# Nanobody substitutions against cytochrome b-c1 complex subunit 7

The nanobody covered a mostly helical surface of cytochrome b-c1 complex subunit 7 from flowering plants (Mesangiospermae), where methionine, leucine and isoleucine side chains lay among polar residues and neighbouring loops. All structures and effects on binding described here were computed, so they are plausible estimates and not measurements.

Target sequence: MSLLMQSFLDPKKSWLAAQHMKAISKRLRHYGLRYDDLYDGYYDLDVKEALNRLPREIVDARNQRIKRAMDLSMKHEYLSENLQGMQTPFRSYLQDMLSLVKKENAEREALGALPLYQRQIP

Starting nanobody: QLQLVESGGGLVQAGGSLRLSCTASGSALVMGWFRQGPGKEREFVASIVSSSGSTYYADSVKGRFTISRDNAKNTLYLQMNSLKSEDTAVYYCAALTPRSILNGLNHWGKGTRVTVSS

Predicted complex (target, then binder):
Amino acid sequence: MSLLMQSFLDPKKSWLAAQHMKAISKRLRHYGLRYDDLYDGYYDLDVKEALNRLPREIVDARNQRIKRAMDLSMKHEYLSENLQGMQTPFRSYLQDMLSLVKKENAEREALGALPLYQRQIP
Amino acid sequence: QLQLVESGGGLVQAGGSLRLSCTASGSALVMGWFRQGPGKEREFVASIVSSSGSTYYADSVKGRFTISRDNAKNTLYLQMNSLKSEDTAVYYCAALTPRSILNGLNHWGKGTRVTVSS
Repeated sequence: MSLLMQSFLDPKKSWLAAQHMKAISKRLRHYGLRYDDLYDGYYDLDVKEALNRLPREIVDARNQRIKRAMDLSMKHEYLSENLQGMQTPFRSYLQDMLSLVKKENAEREALGALPLYQRQIP
Repeated sequence: QLQLVESGGGLVQAGGSLRLSCTASGSALVMGWFRQGPGKEREFVASIVSSSGSTYYADSVKGRFTISRDNAKNTLYLQMNSLKSEDTAVYYCAALTPRSILNGLNHWGKGTRVTVSS
């Protein structure tokens, strides 16, 4: 809603956002990645928790896409044109779970509780 | 930018062992090792996906090499056992970040030389 209002009020900003998303989509297709694959669970504890909750087959597929992307990128290669066309770079698998984790943490903070996983950090 | 510094290379006899290290200055989606032997193209050796810890190996090194990561030291390791003369190469640490995907920048270390004598 807010992003839609911003796009309506600033047509140049909306056009630039569309060009940016087109460039991102092209690069994701080159390497067979989805946008959700770029979320880093190593330092983002909400992402780490969300990934831990996802079904194993979804996480395994994510891992395979990331491994393949490294091979292609380091060899300066892309997926074949046929495989690039079969990619769905913006088909989400992480965002609903991530939103749920963030809502749970916000609810705990509102009740005065410490976030569970921050207790491990001095 | 992400900095990668390899160490641990050297001269070793066939059948011996060596452990390579790579210290990273930041996080990556996946880190790994590639190698380039004399007169050969650079080839994949092993990788580890940061979020899951899942590991992958080239067929030529499966069962002999082990990739691992020390999160506290932000250091990637390659334990190389049962070394063969074919393993002689410069070994490069590599990383893929969200920025490298979106901007086309690859991250490599300078390499560390491993020589296996027979």

Residues are numbered sequentially along each chain, not by an antibody scheme. Each candidate was made from the best design so far and compared with it.

## Tyrosine in place of Ser100

With tyrosine in place of the binder's Ser100, the candidate scored far below the starting design. Serine, in the third binding loop, had no steady partner, whereas tyrosine packed against and hydrogen-bonded to the target's Tyr31 and Ser73. However, the binder's Asn106 lost its bond to the Ser73 backbone and its Val49 left the target's Asn63, so the ring may have displaced more useful contacts.

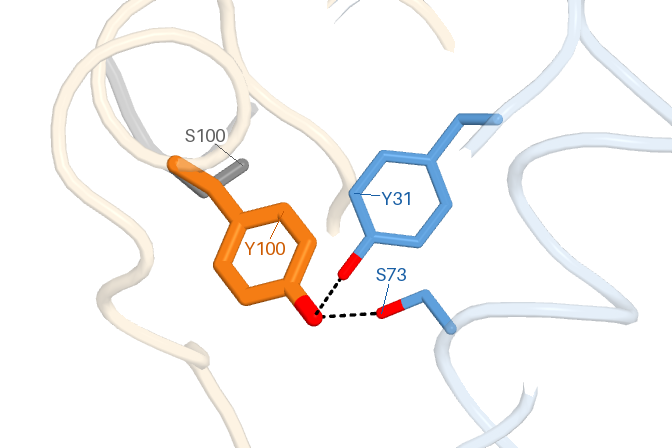
Tyrosine (orange) in place of Ser100 (gray), with the target's Tyr31 and Ser73 (blue). Each close-up shows one of several predicted models, with close polar atoms joined by dashes; the text counts only contacts that most of the models share.

## Leucine in place of Val49

Predicted binding was much weaker with leucine in place of Val49. Both side chains rested against the target's helical Asn63 and Ile66, but the binder's Ser54 lost its hydrogen bond to Asn63. The longer leucine perhaps nudged the adjoining second binding loop out of position.

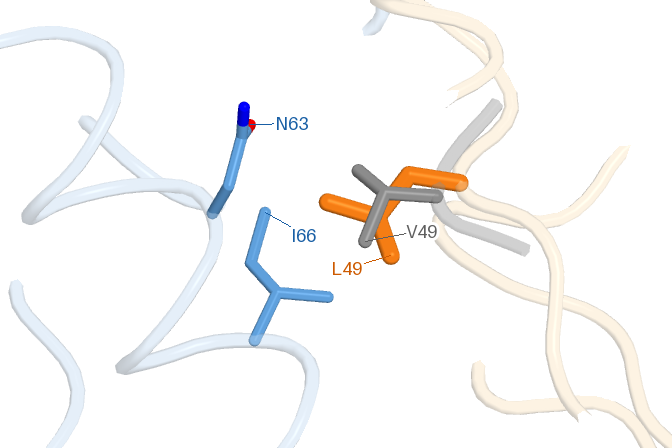
Leucine in place of Val49, beside the target's Asn63 and Ile66.

## Valine in place of Ile101

Valine in place of Ile101 increased predicted affinity and was carried forward. In the third loop, isoleucine had touched the target's Tyr31 and Leu33, while valine touched Leu33 and Leu38. The shorter hydrophobic side chain may have fitted better against these leucines.

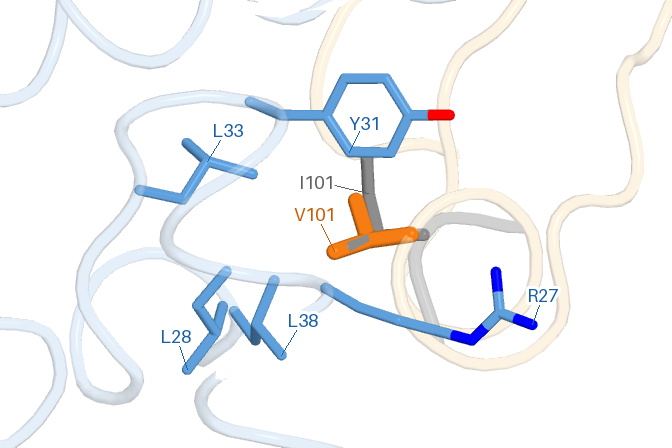
Valine in place of Ile101, with target residues including Tyr31, Leu33 and Leu38.

## Histidine in place of Tyr56

The ranking hardly moved with histidine in place of Tyr56, and tyrosine stayed. The smaller ring kept contact with the target's Lys67 but not Gln64. The binder's Ser54 switched its hydrogen bond from Asn63 to Lys67, which also gained contacts with the binder's Val49 and Thr55 backbone, so gains and losses apparently balanced.

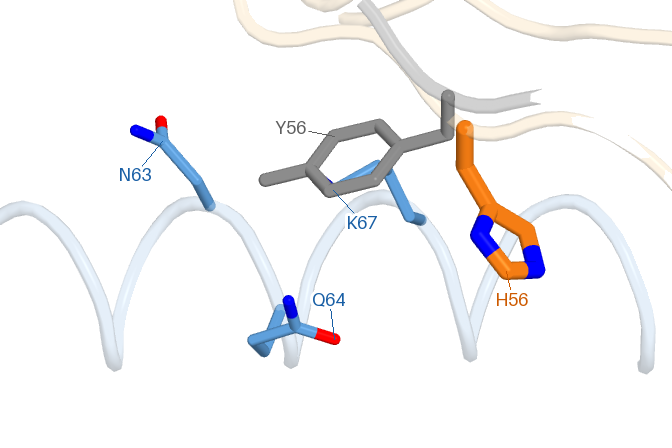
Histidine in place of Tyr56, near the target's Asn63, Gln64 and Lys67.

## Tyrosine in place of Leu96

The candidate with tyrosine in place of Leu96 ranked far lower. Leucine, near the start of the third loop, had sat against Ala69 and Met70 on the target's helix. With tyrosine the nanobody could not be placed reliably, suggesting that this hydrophobic site depended on leucine's shape.

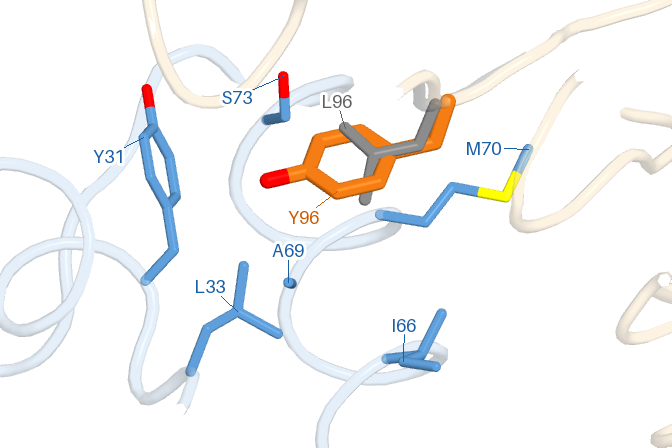
Tyrosine in place of Leu96, among target residues including Ala69 and Met70.

## Asparagine in place of Ser52

Predicted affinity decreased sharply with asparagine in place of Ser52. This second-loop serine had hydrogen-bonded to the target's Asn63, whereas asparagine only grazed Asn63 and Val59. The binder's Val49 and Tyr56 also lost contact with the target's Ile66 and Gln64, respectively. A short hydroxyl side chain probably suited the spacing better than an amide.

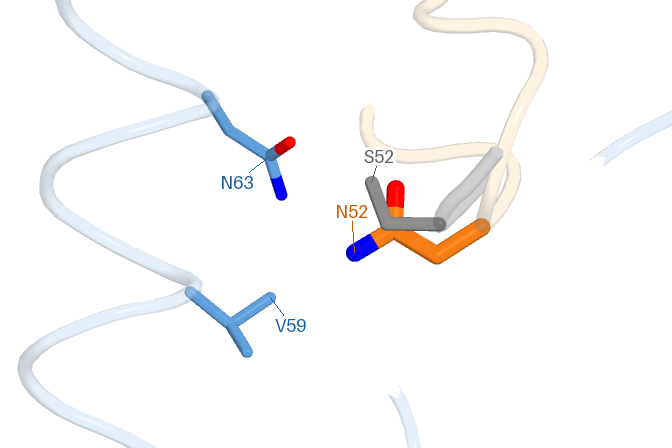
Asparagine in place of Ser52, with the target's Val59 and Asn63.

## Valine in place of Pro98

Valine in place of Pro98 scored above the best design so far and was kept. Proline had packed against the target's Leu38, which valine only brushed, so the contacts did not explain the gain. Removing proline's backbone constraint may have let the third loop settle more comfortably.

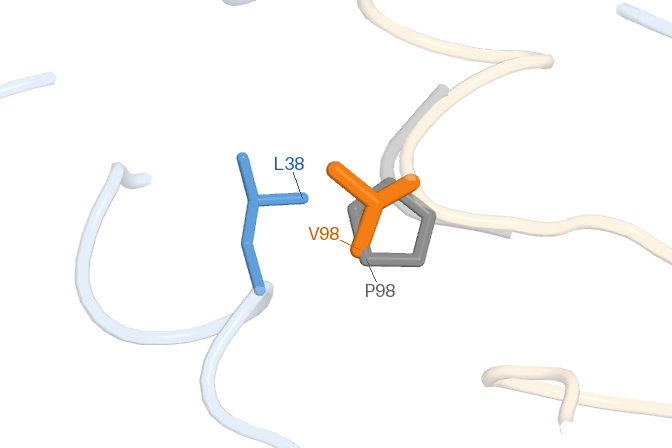
Valine in place of Pro98, next to the target's Leu38.

## Isoleucine in place of Val30

Predicted binding was stronger with isoleucine in place of Val30, and this substitution joined the two valines. The first-loop residue kept the target's Ile66 and Met70 and now also reached Lys67. Its extra carbon plausibly covered more of the helix, outweighing the contacts that the binder's Tyr56 lost with the target's Asn63 and Gln64.

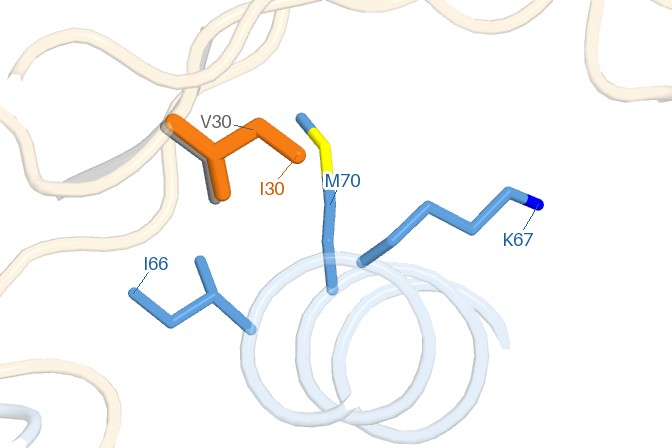
Isoleucine in place of Val30, with the target's Ile66, Lys67 and Met70.

## Tyrosine in place of Asn106

Tyrosine in place of Asn106 gave much lower predicted affinity. At the end of the third loop, asparagine had hydrogen-bonded to the target's His76 and to both the side chain and backbone of Ser73. No dependable arrangement of the complex emerged with tyrosine, which presumably could not reproduce the compact amide's bonds.

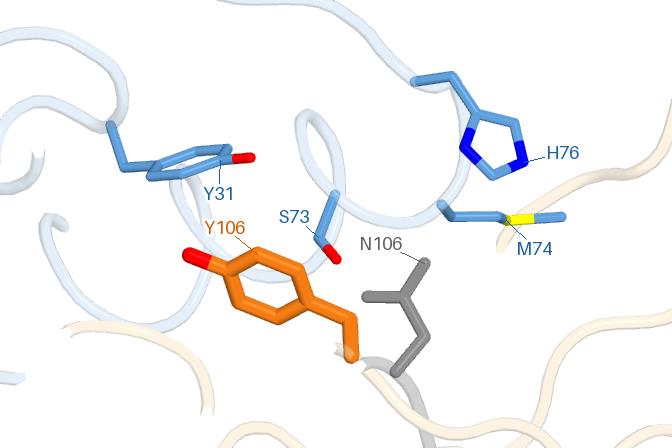
Tyrosine in place of Asn106, with the target's Tyr31, Ser73, Met74 and His76.

## Glutamine in place of Tyr56

Glutamine in place of Tyr56 scored about level with the best design so far and was not adopted. Either residue lay against the target's Lys67. That lysine gained contacts with the binder's Val49, Ser54 and Thr55 but lost Phe44, while the binder's Leu96 and Asn106 let go of the target's Met70 and His76, respectively. The exchange seemed even, and an aromatic ring dispensable.

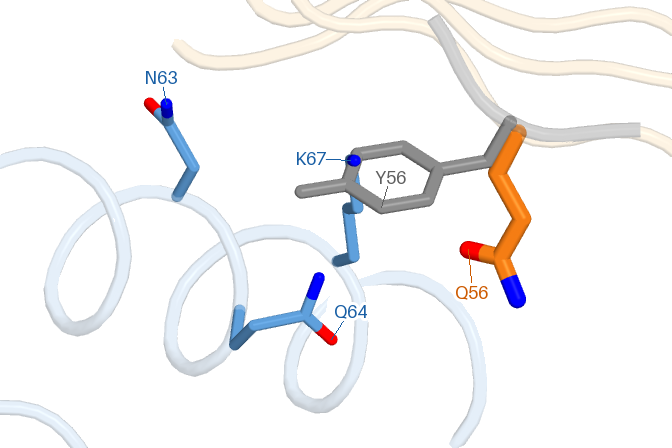
Glutamine in place of Tyr56, near the target's Asn63, Gln64 and Lys67.

## Glutamine in place of Asn103

Predicted affinity was essentially unchanged with glutamine in place of Asn103, so asparagine remained. Both third-loop amides only skimmed the target's Arg27, and the added length found no new partner.

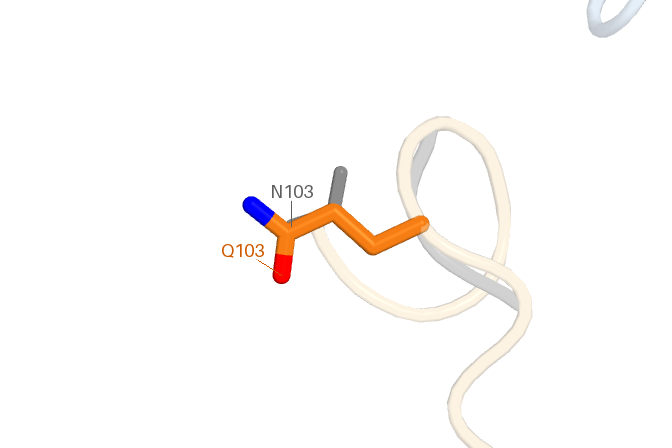
Glutamine in place of Asn103, with no target residue close enough to be drawn.

## Arginine in place of Gly104

A candidate with arginine in place of Gly104 ranked about the same and was set aside. Glycine had made only glancing contact with the target's Arg27, whereas arginine reached Tyr78, packing against it and forming a hydrogen bond. The cost of ordering a long, flexible side chain may have cancelled the benefit.

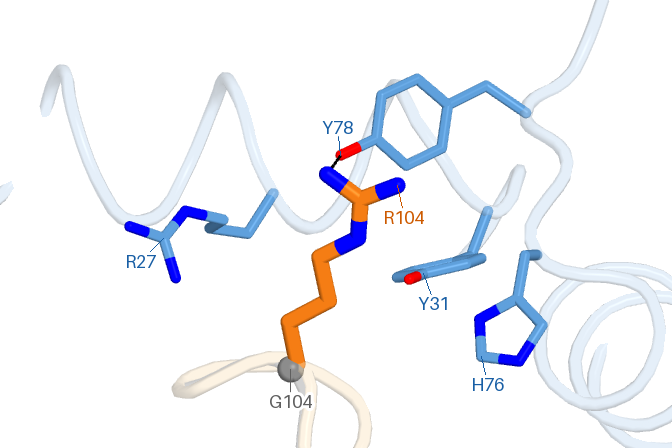
Arginine in place of Gly104, with the target's Arg27, Tyr31, His76 and Tyr78.

## Valine in place of Leu96

Valine in place of Leu96 made predicted binding far weaker. Leucine had lain against the target's Ala69 and Met70, but with valine the binding geometry was uncertain. Since both a shorter aliphatic residue and the larger tyrosine fared badly, the site probably needed leucine's particular reach and shape.

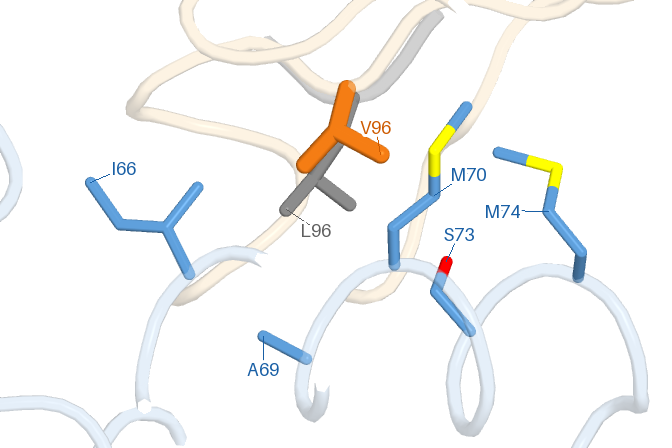
Valine in place of Leu96, laid onto the earlier design's pose, with target residues including Ala69 and Met70.

## Glutamate in place of Asn103

Glutamate in place of Asn103 made no appreciable difference to the ranking and was not retained. A negative charge could in principle pair with the target's Arg27, but glutamate, like asparagine, scarcely reached it.

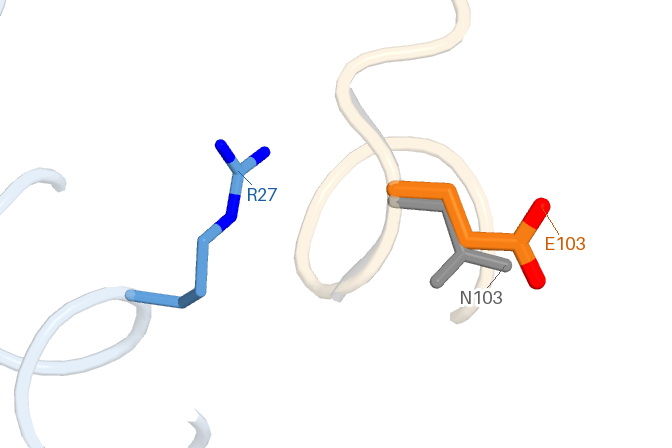
Glutamate in place of Asn103, with the target's Arg27.

## Phenylalanine in place of Leu102

With phenylalanine in place of Leu102, predicted affinity held steady, and leucine stayed. Leucine by then packed only against the target's Leu38; phenylalanine added Ile24 and Arg27, including a backbone hydrogen bond to the latter. Losses elsewhere may have offset this: the binder's Val101 left Leu38, and its Asn106 traded a bond to the target's His76 for contact with Met74.

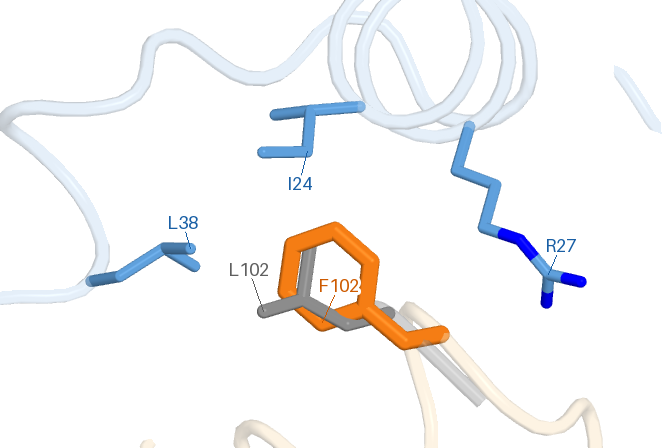
Phenylalanine in place of Leu102, with the target's Ile24, Arg27 and Leu38.

## Aspartate in place of Ser50

Aspartate in place of Ser50 ranked alongside the best design so far and did not replace it. The second-loop serine had no consistent target contact, and aspartate merely brushed the target's Tyr42. A new contact between the binder's Ser51 and the target's Gly41 brought no evident benefit.

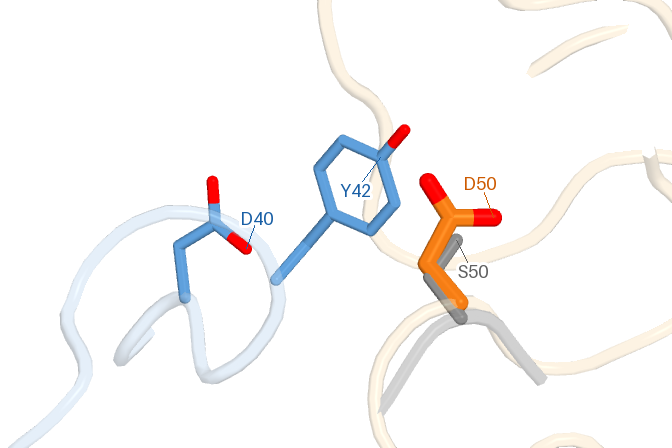
Aspartate in place of Ser50, near the target's Asp40 and Tyr42.

## Tryptophan in place of Gly32

Tryptophan in place of Gly32 scored far below the best design so far. Glycine had lightly touched the target's Met70, and the tryptophan candidate yielded no trustworthy model of the complex. The bulky ring likely crowded the space where that methionine met the binder.

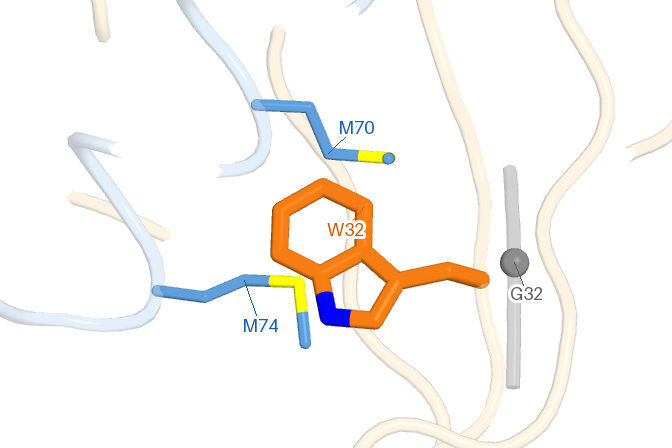
Tryptophan in place of Gly32, with the target's Met70 and Met74.

## Isoleucine at 30 and valine at 98 and 101

The best design overall carried isoleucine in place of Val30, valine in place of Pro98 and valine in place of Ile101. It ranked far higher than the start, and its interface was predicted with confidence.

Final nanobody: QLQLVESGGGLVQAGGSLRLSCTASGSALIMGWFRQGPGKEREFVASIVSSSGSTYYADSVKGRFTISRDNAKNTLYLQMNSLKSEDTAVYYCAALTVRSVLNGLNHWGKGTRVTVSS

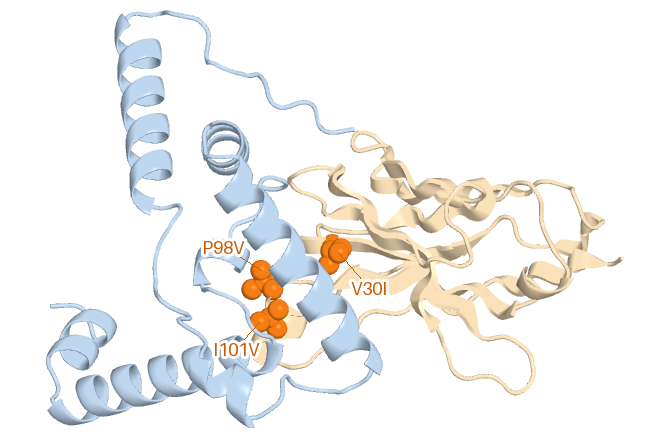
The whole final complex, with the target in pale blue, the binder in pale orange and the side chains that differ from the start as orange spheres.

The predictions favored hydrophobic cover for the target's helix from Ile66 to Met74, supplied by the binder's Ile30, Phe34, Ala94, Leu96 and Trp108. Isoleucine was preferred to valine at position 30, and leucine to both alternatives at 96. A second patch, the target's Leu33 and Leu38, suited the binder's aliphatic Leu29, Val98, Val101 and Leu102.

Around these patches, the predictions favored compact polar residues: Ser52 for the target's Asn63, and Asn106 for its Ser73 and His76. Binder positions 50, 56, 102, 103 and 104 tolerated the substitutions tried without improving. On this computed evidence, the changes to avoid were large aromatics at 32, 96, 100 and 106, a shorter side chain at 96, and longer ones at 49 and 52. Added contacts alone were no assurance of higher predicted affinity, especially when existing hydrogen bonds were lost.